Changes to a minibinder against a Bacteroidota IPExxxVDY family protein

The target was an IPExxxVDY family protein from a Bacteroidota bacterium.

Target sequence: MPPNTPSGKKNKRHNSLTMAARKIHIGLPPERQKTLIGIACNENDYRVGWEVNRLLSLQLARTDNLTIHKTRQVVNEFSQYFYNDEANERAYYLIQNKGTKGHLLPDCKNIDFLFIVSGTLSKENEKQILDCLRTSSLLQGIFSLDAGKINHLPLPY

Starting binder sequence: NKPEFYSAPGVVKILQETYFPNPEKGSKRDVMIEAFKAAYELGKKEGVDEEKLEELKKKFEEVVKKEEDGVEEIVDLIFKILDELNKLN

Co-folded model of the target and the binder:
Amino acid sequence: MPPNTPSGKKNKRHNSLTMAARKIHIGLPPERQKTLIGIACNENDYRVGWEVNRLLSLQLARTDNLTIHKTRQVVNEFSQYFYNDEANERAYYLIQNKGTKGHLLPDCKNIDFLFIVSGTLSKENEKQILDCLRTSSLLQGIFSLDAGKINHLPLPY
Amino acid sequence: NKPEFYSAPGVVKILQETYFPNPEKGSKRDVMIEAFKAAYELGKKEGVDEEKLEELKKKFEEVVKKEEDGVEEIVDLIFKILDELNKLN
């Protein structure tokens, strides 16, 4: 049945609808397993993204910043890279931990970047990723972190 | 005025979109040559120090002249331009 409200002025209000809201309406996929790896590295995000891509054969690409509303009008923004590997049903994020208004994970201030794998990842595959990242002379520290720390992040994949 | 690539993140997005393998774009070397040219022109537009840009361009020309692989060397030169752009922001 058509909508009940034939308001012709709604074209200004549609900006509140998000892709996440539409995904909920059309049956969002089940929540995927998340794996969180912390990267300590004093380099700029583009160098870290390139190095991770090279080491893991990924295609992380810069997207819109991740935005977190801290208070009414205070928005914290973090650089974000994303790659969706549809063939293996995994998505990858590289997210800056220090944003415009503070840390994304305040209890992990020694971590400069969050590398997040969304999708099934065995302990053996996780170890292979950690070992591969640890071969880098650029990345100063690689840490397996509790994925519960990112449960609040709005990661659509 | 709305240039899309005022900062290093914007240049990185262009380079990544240009770099990823595409049979229609040629070799990795050819892609990185085009990416360097884009970064150099952005540096000029955004006011990166002219003497520094010409130094990096000279090194780029030397790498290209050798007609060897040199992809990693070209990427390093691109990142040096990105570093200069990042200082402006």

All structures and binding outcomes described here came from computational prediction, not from measurement.

The first trial changed the binder's F79S and was predicted to weaken binding greatly. In the parent, here the starting design, F79 projected from helix 5 and lay against target residues Y46, R47 and W50. With serine, no reliable complex emerged. A small polar side chain presumably could not replace a phenyl ring among these broad groups.

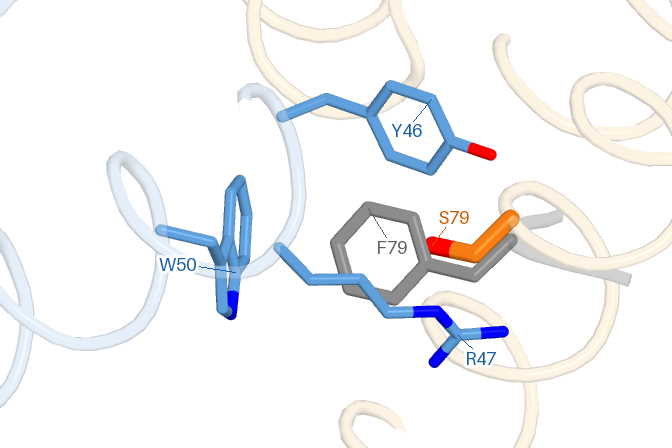
F79S laid onto the parent's pose beside target Y46, R47 and W50, with the old side chain gray, the new one orange and target residues blue. Each close-up shows one of several predicted models, with close polar atoms joined by dashes; the discussion ignores those that don't recur across predictions.

Trial 2 combined P9L, F79L and L82V, and predicted affinity fell sharply. The binder's loop residue P9 had made no lasting contact, whereas F79 and L82 both rested on the target's Y46. Shrinking both may have undermined that packing, but the variant had no dependable pose, and the changes could not be judged separately.

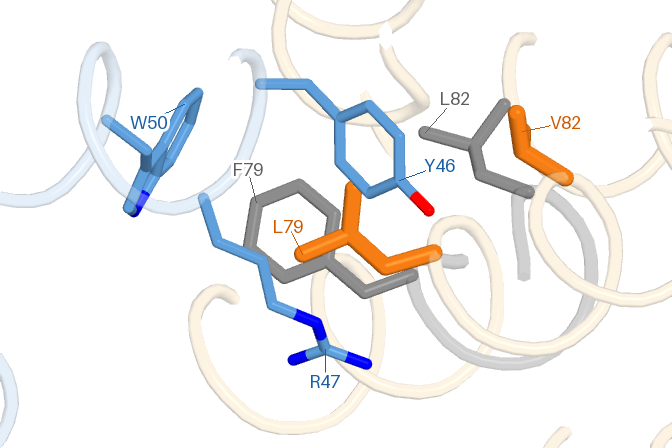
F79L and L82V on the parent's pose, with target Y46, R47 and W50.

Trial 3 made F79L alone, which was predicted to be highly deleterious. Leucine kept the position hydrophobic, yet the binder found no convincing placement. This suggested that the target's Y46, R47 and W50 needed the size or flat face of the ring. The change could also have accounted for the preceding result.

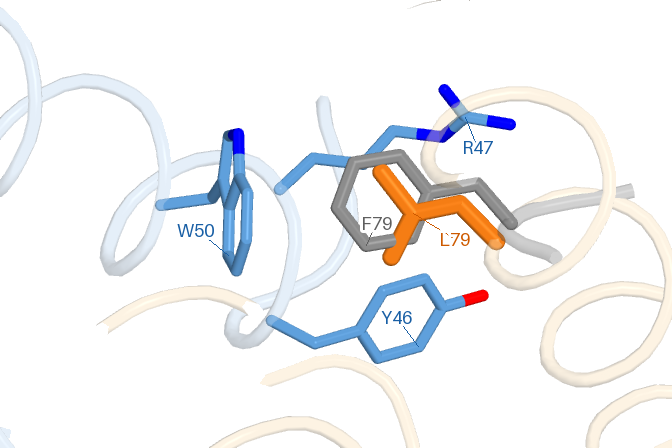
F79L superposed on the parent's pose near target Y46, R47 and W50.

With Q16R, Y19I and F79Y in trial 4, the modelled interaction became much weaker. In the parent's helix 2, Q16 had grazed the target's A61 and R62, and Y19 had leaned on its W50. Arginine near R62, the loss of a ring at 19 and an added hydroxyl at 79 were all possible liabilities, and the uncertain structure did not distinguish them.

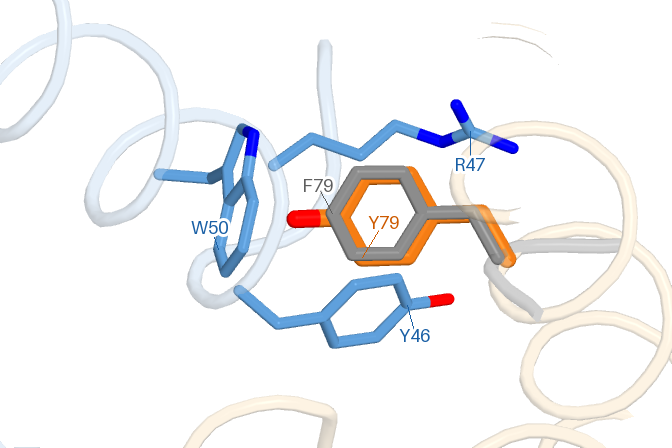
F79Y on the parent's pose, with target Y46, R47 and W50.

Trial 5 brought together Y19L, F20Y and F79L, and was predicted to be very harmful. The binder's Y19 had packed against target W50, and F20, in the following loop, against target Q59. No trustworthy pose remained. Since F79L had caused such a loss by itself, little could be learned about the other two changes.

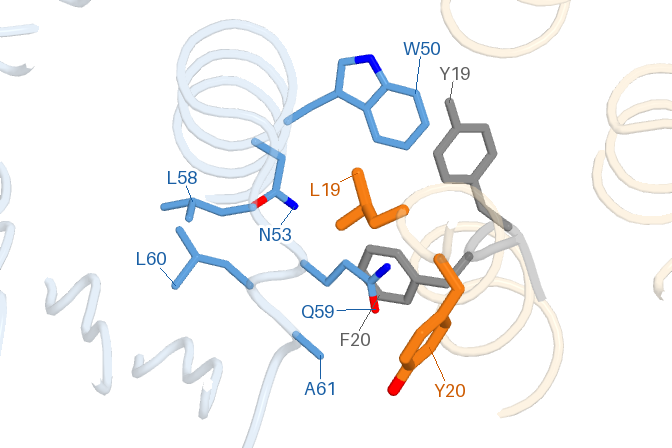
Y19L and F20Y laid onto the parent's pose among target W50, N53, L58, Q59, L60 and A61.

In trial 6, P9Y, V12A and Q16L lowered predicted affinity steeply. The binder's P9 and V12 had no consistent partners, and Q16 only brushed the target's A61 and R62. These sparse contacts did not explain why the complex could no longer be placed with confidence.

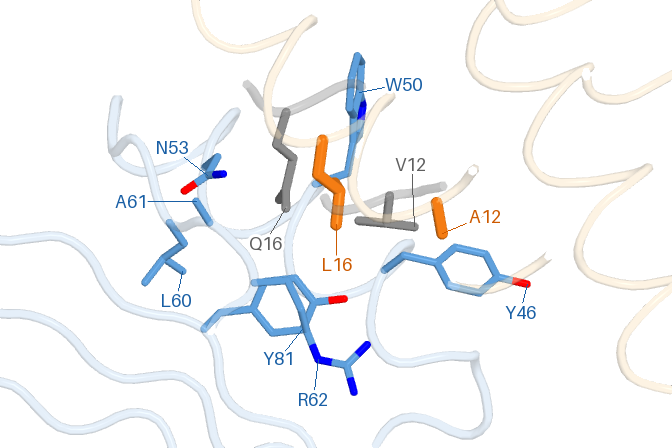
Q16L and V12A, shown with target Y46, W50, N53, L60, A61, R62 and Y81.

The changes in trial 7 were F20Q, L82H and N86R, together predicted to weaken binding severely. The parent's F20 had lain against target Q59 and its L82 against Y46, while N86 lightly touched N44 and Y46. The variant lacked a well-defined pose. Making two nonpolar packing residues polar was a plausible cause, although the bulky, charged arginine may have contributed.

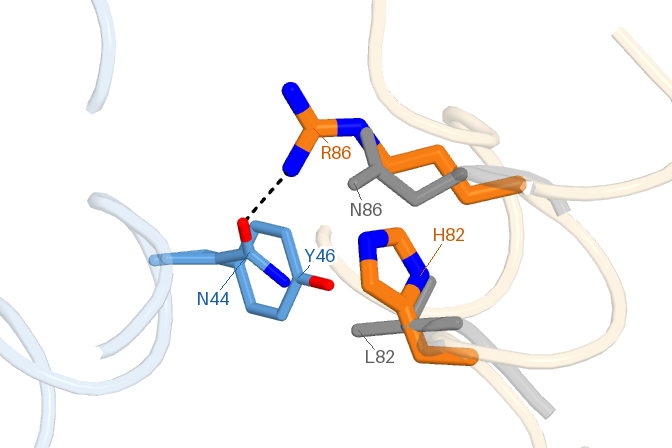
N86R and L82H beside target N44 and Y46.

Trial 8 introduced Q16F, Y19M and D83A, and the modelled interaction weakened greatly, leaving no credible binding arrangement. The binder's D83, on helix 5, had formed a salt bridge with target R47 and hydrogen-bonded to Y46 through both side chain and backbone. Alanine could not supply the side-chain interactions, methionine removed the ring beside target W50, and phenylalanine added bulk near A61. Any of these could have mattered.

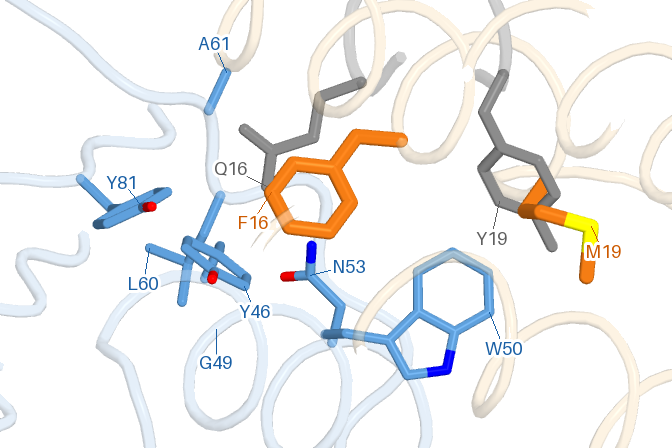
Q16F and Y19M, with target Y46, G49, W50, N53, L60, A61 and Y81.

Trial 9 tested K80E, which was predicted to be beneficial. Both lysine and glutamate at this helix 5 position made only glancing contact with the target's R47, and the pose shifted. No salt bridge appeared from E80, so the likeliest inference was that a negative charge suited the arginine's surroundings better than a positive one. This variant became the parent.

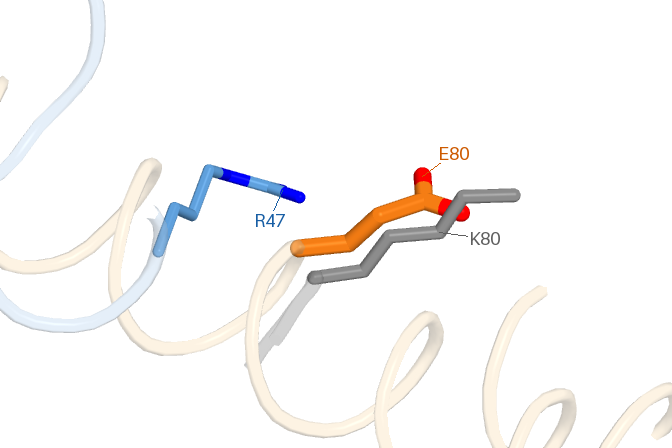
K80E next to target R47.

Q16D, F20K and F79L followed in trial 10, and predicted affinity dropped far below the new parent's. In that parent, Q16 hydrogen-bonded to the backbone of target R62, and F20 still met Q59. Aspartate might have been unable to keep that bond, and lysine lacked the ring. With F79L also present and no reliable pose, however, neither could be blamed.

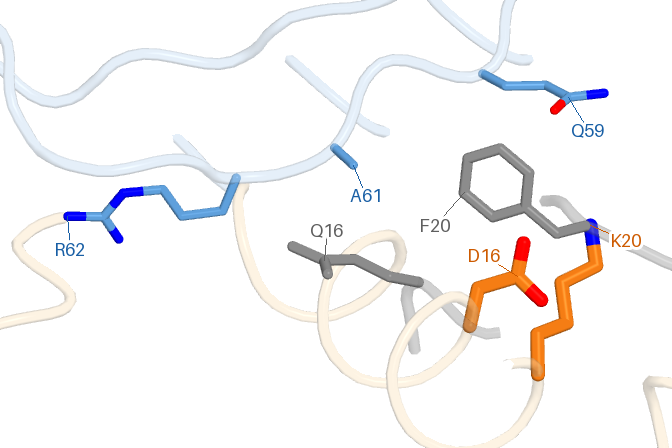
Q16D and F20K on the parent's pose, with target Q59, A61 and R62.

F79V, the sole change in trial 11, was predicted to be strongly harmful. The parent's packing on target Y46, R47 and W50 gave way to an uncertain placement. Valine is short and branched close to the backbone, and like serine and leucine it probably could not cover the surface that phenylalanine did.

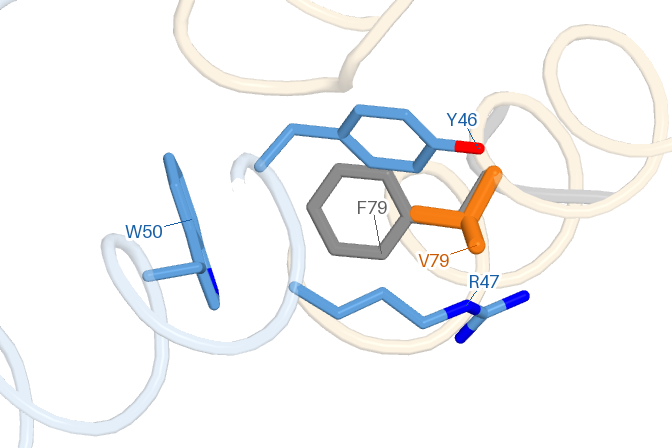
F79V overlaid on the parent's pose near target Y46, R47 and W50.

Trial 12 combined P9G, V12Y and T18V, and was predicted to strengthen binding greatly. In the binder's helix 2, V12 had scarcely reached target R62, whereas Y12 packed against it, as aromatic rings often do with arginine. T18 had lacked a steady partner, but the nonpolar V18 settled on target W50. Position 9 stayed out of contact.

The pose also moved. The binder's L15 gained packing on target Y46, and its Y19 hydrogen-bonded to the Y46 backbone and lay against G49, while F20 lost its packing on Q59. Fuller engagement of helix 2 probably explained the gain, though no single change could be credited. All three were carried forward.

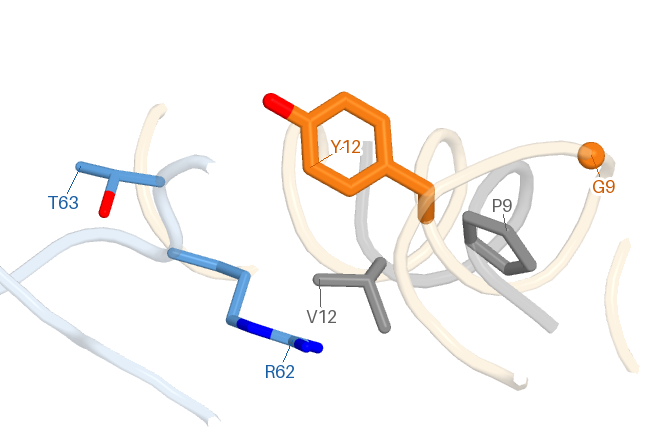
V12Y and P9G, with the old binder laid onto the new pose beside target R62 and T63.

In trial 13, N1K, P3Y and Y12V made the modelled interaction much weaker. The binder's N1 had skimmed target N44, and P3 had skimmed Q96 and T100; neither replacement kept a steady contact. Valine at 12 again hardly reached target R62. As the pose shifted, the binder's F20 regained Q59, but its E72 lost both a hydrogen bond and packing with W50. The result fitted a useful role for Y12, without excluding harm from the N-terminal changes.

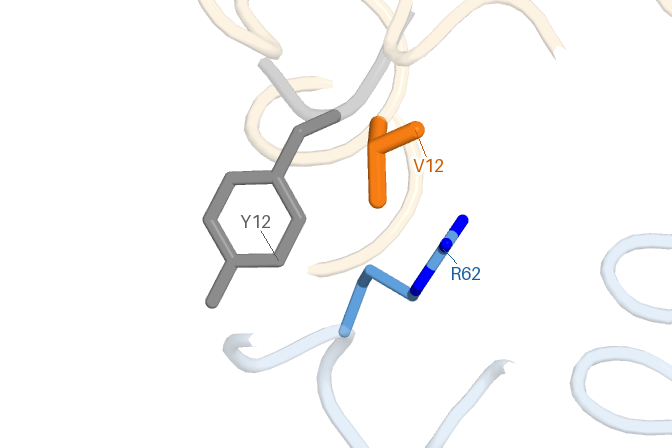
Y12V near target R62, with the old binder laid onto the new pose.

Trial 14, comprising P3I, F79L and L82M, was predicted to be markedly deleterious and yielded no dependable complex. The parent's P3 was peripheral, while L82 packed on target Y46 and hydrogen-bonded to it through the backbone. Losing the F79 ring was again a likely cause, which left the effects of isoleucine and methionine unresolved.

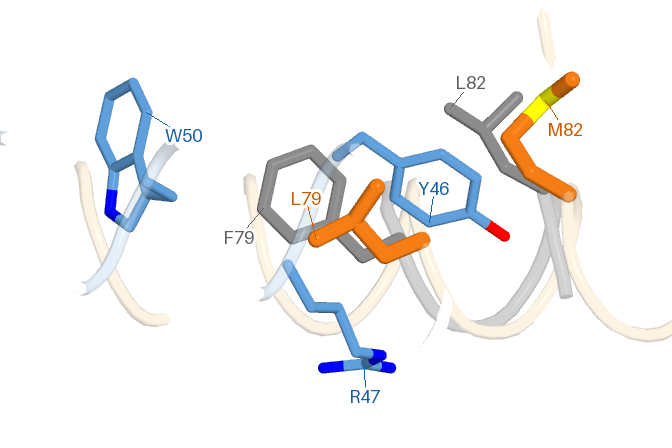
F79L and L82M on the parent's pose, with target Y46, R47 and W50.

Trial 15 isolated F79Y, and predicted affinity fell a long way. Tyrosine preserved the ring that had met target Y46, R47 and W50, yet no convincing pose survived. The added hydroxyl may have been crowded, or buried without a partner. Taken with serine, leucine and valine, this suggested a close fit to phenylalanine itself.

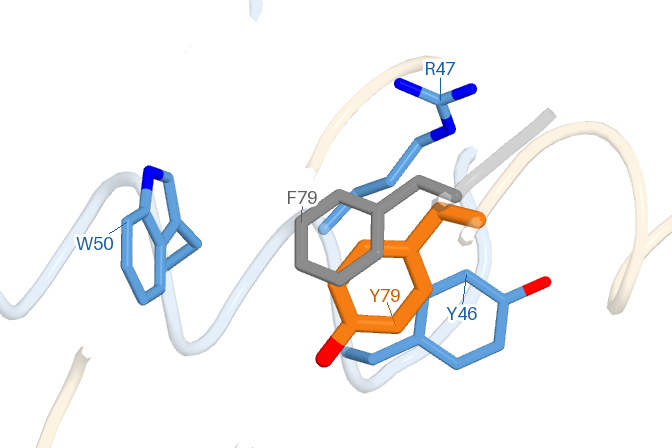
F79Y superposed on the parent's pose beside target Y46, R47 and W50.

With S7G, Q16E and G70N in trial 16, predicted affinity rose. The binder's S7, in helix 1, had brushed target N65, a touch that glycine gave up. Positions 16 and 70 had no steady contact before or after. Elsewhere, the binder's Y6 gained a hydrogen bond to target D45, and F20 packed on Q59 again. The benefit therefore seemed indirect and could not be assigned to one change. All three were kept.

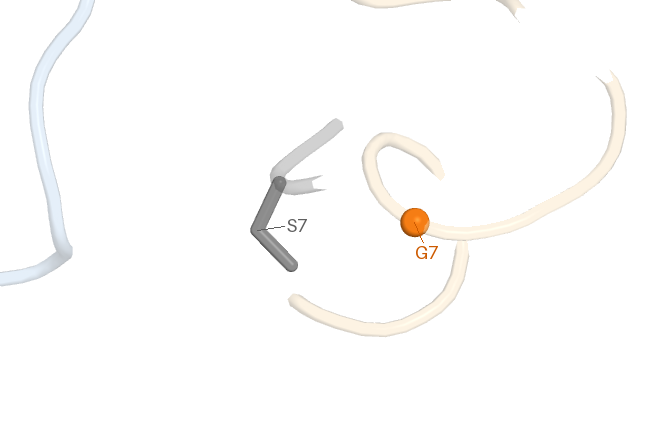
S7G, with the old binder laid onto the new pose and no target residue close enough to be drawn.

The variant from trial 16 was the best overall, carrying S7G, P9G, V12Y, Q16E, T18V, G70N and K80E. It had a confidently modelled interface and was predicted to bind far more strongly than the starting design.

Final binder sequence: NKPEFYGAGGVYKILEEVYFPNPEKGSKRDVMIEAFKAAYELGKKEGVDEEKLEELKKKFEEVVKKEEDNVEEIVDLIFEILDELNKLN

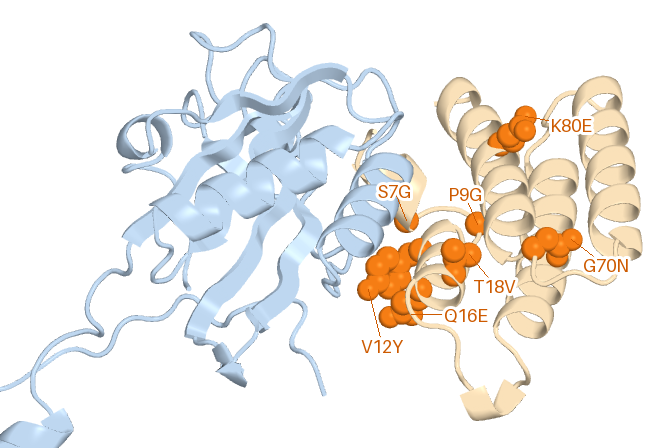
The whole final complex, with the target pale blue, the binder pale orange and side chains that differ from the start as orange spheres.

The predictions favored a binder built around the target's Y46, R47 and W50. The clearest requirement was phenylalanine at binder position 79, where smaller side chains and tyrosine alike were predicted to be very harmful. Around it, the best design placed nonpolar L15 and L82 on target Y46, and V18 and V75 on W50. The binder's Y19 lay against target G49, W50 and Y81 while hydrogen-bonding to the target backbone, and its E72 hydrogen-bonded to W50.

Near the target's R47, the predictions favored acidic side chains: the binder's D76 and D83 formed salt bridges, and glutamate was preferred to lysine at 80. At the margins, they favored aromatic packing, with binder Y12 on target R62 and F20 on Q59 and A61, along with hydrogen bonds from binder N1 and Y6 to target D45 and from D83 and N86 to target N44. They argued most directly against replacing F79 or keeping a positive charge at 80. Shrinking Y12 or replacing Y19, F20, L82 or D83 also accompanied large predicted losses, though only in combination with other changes.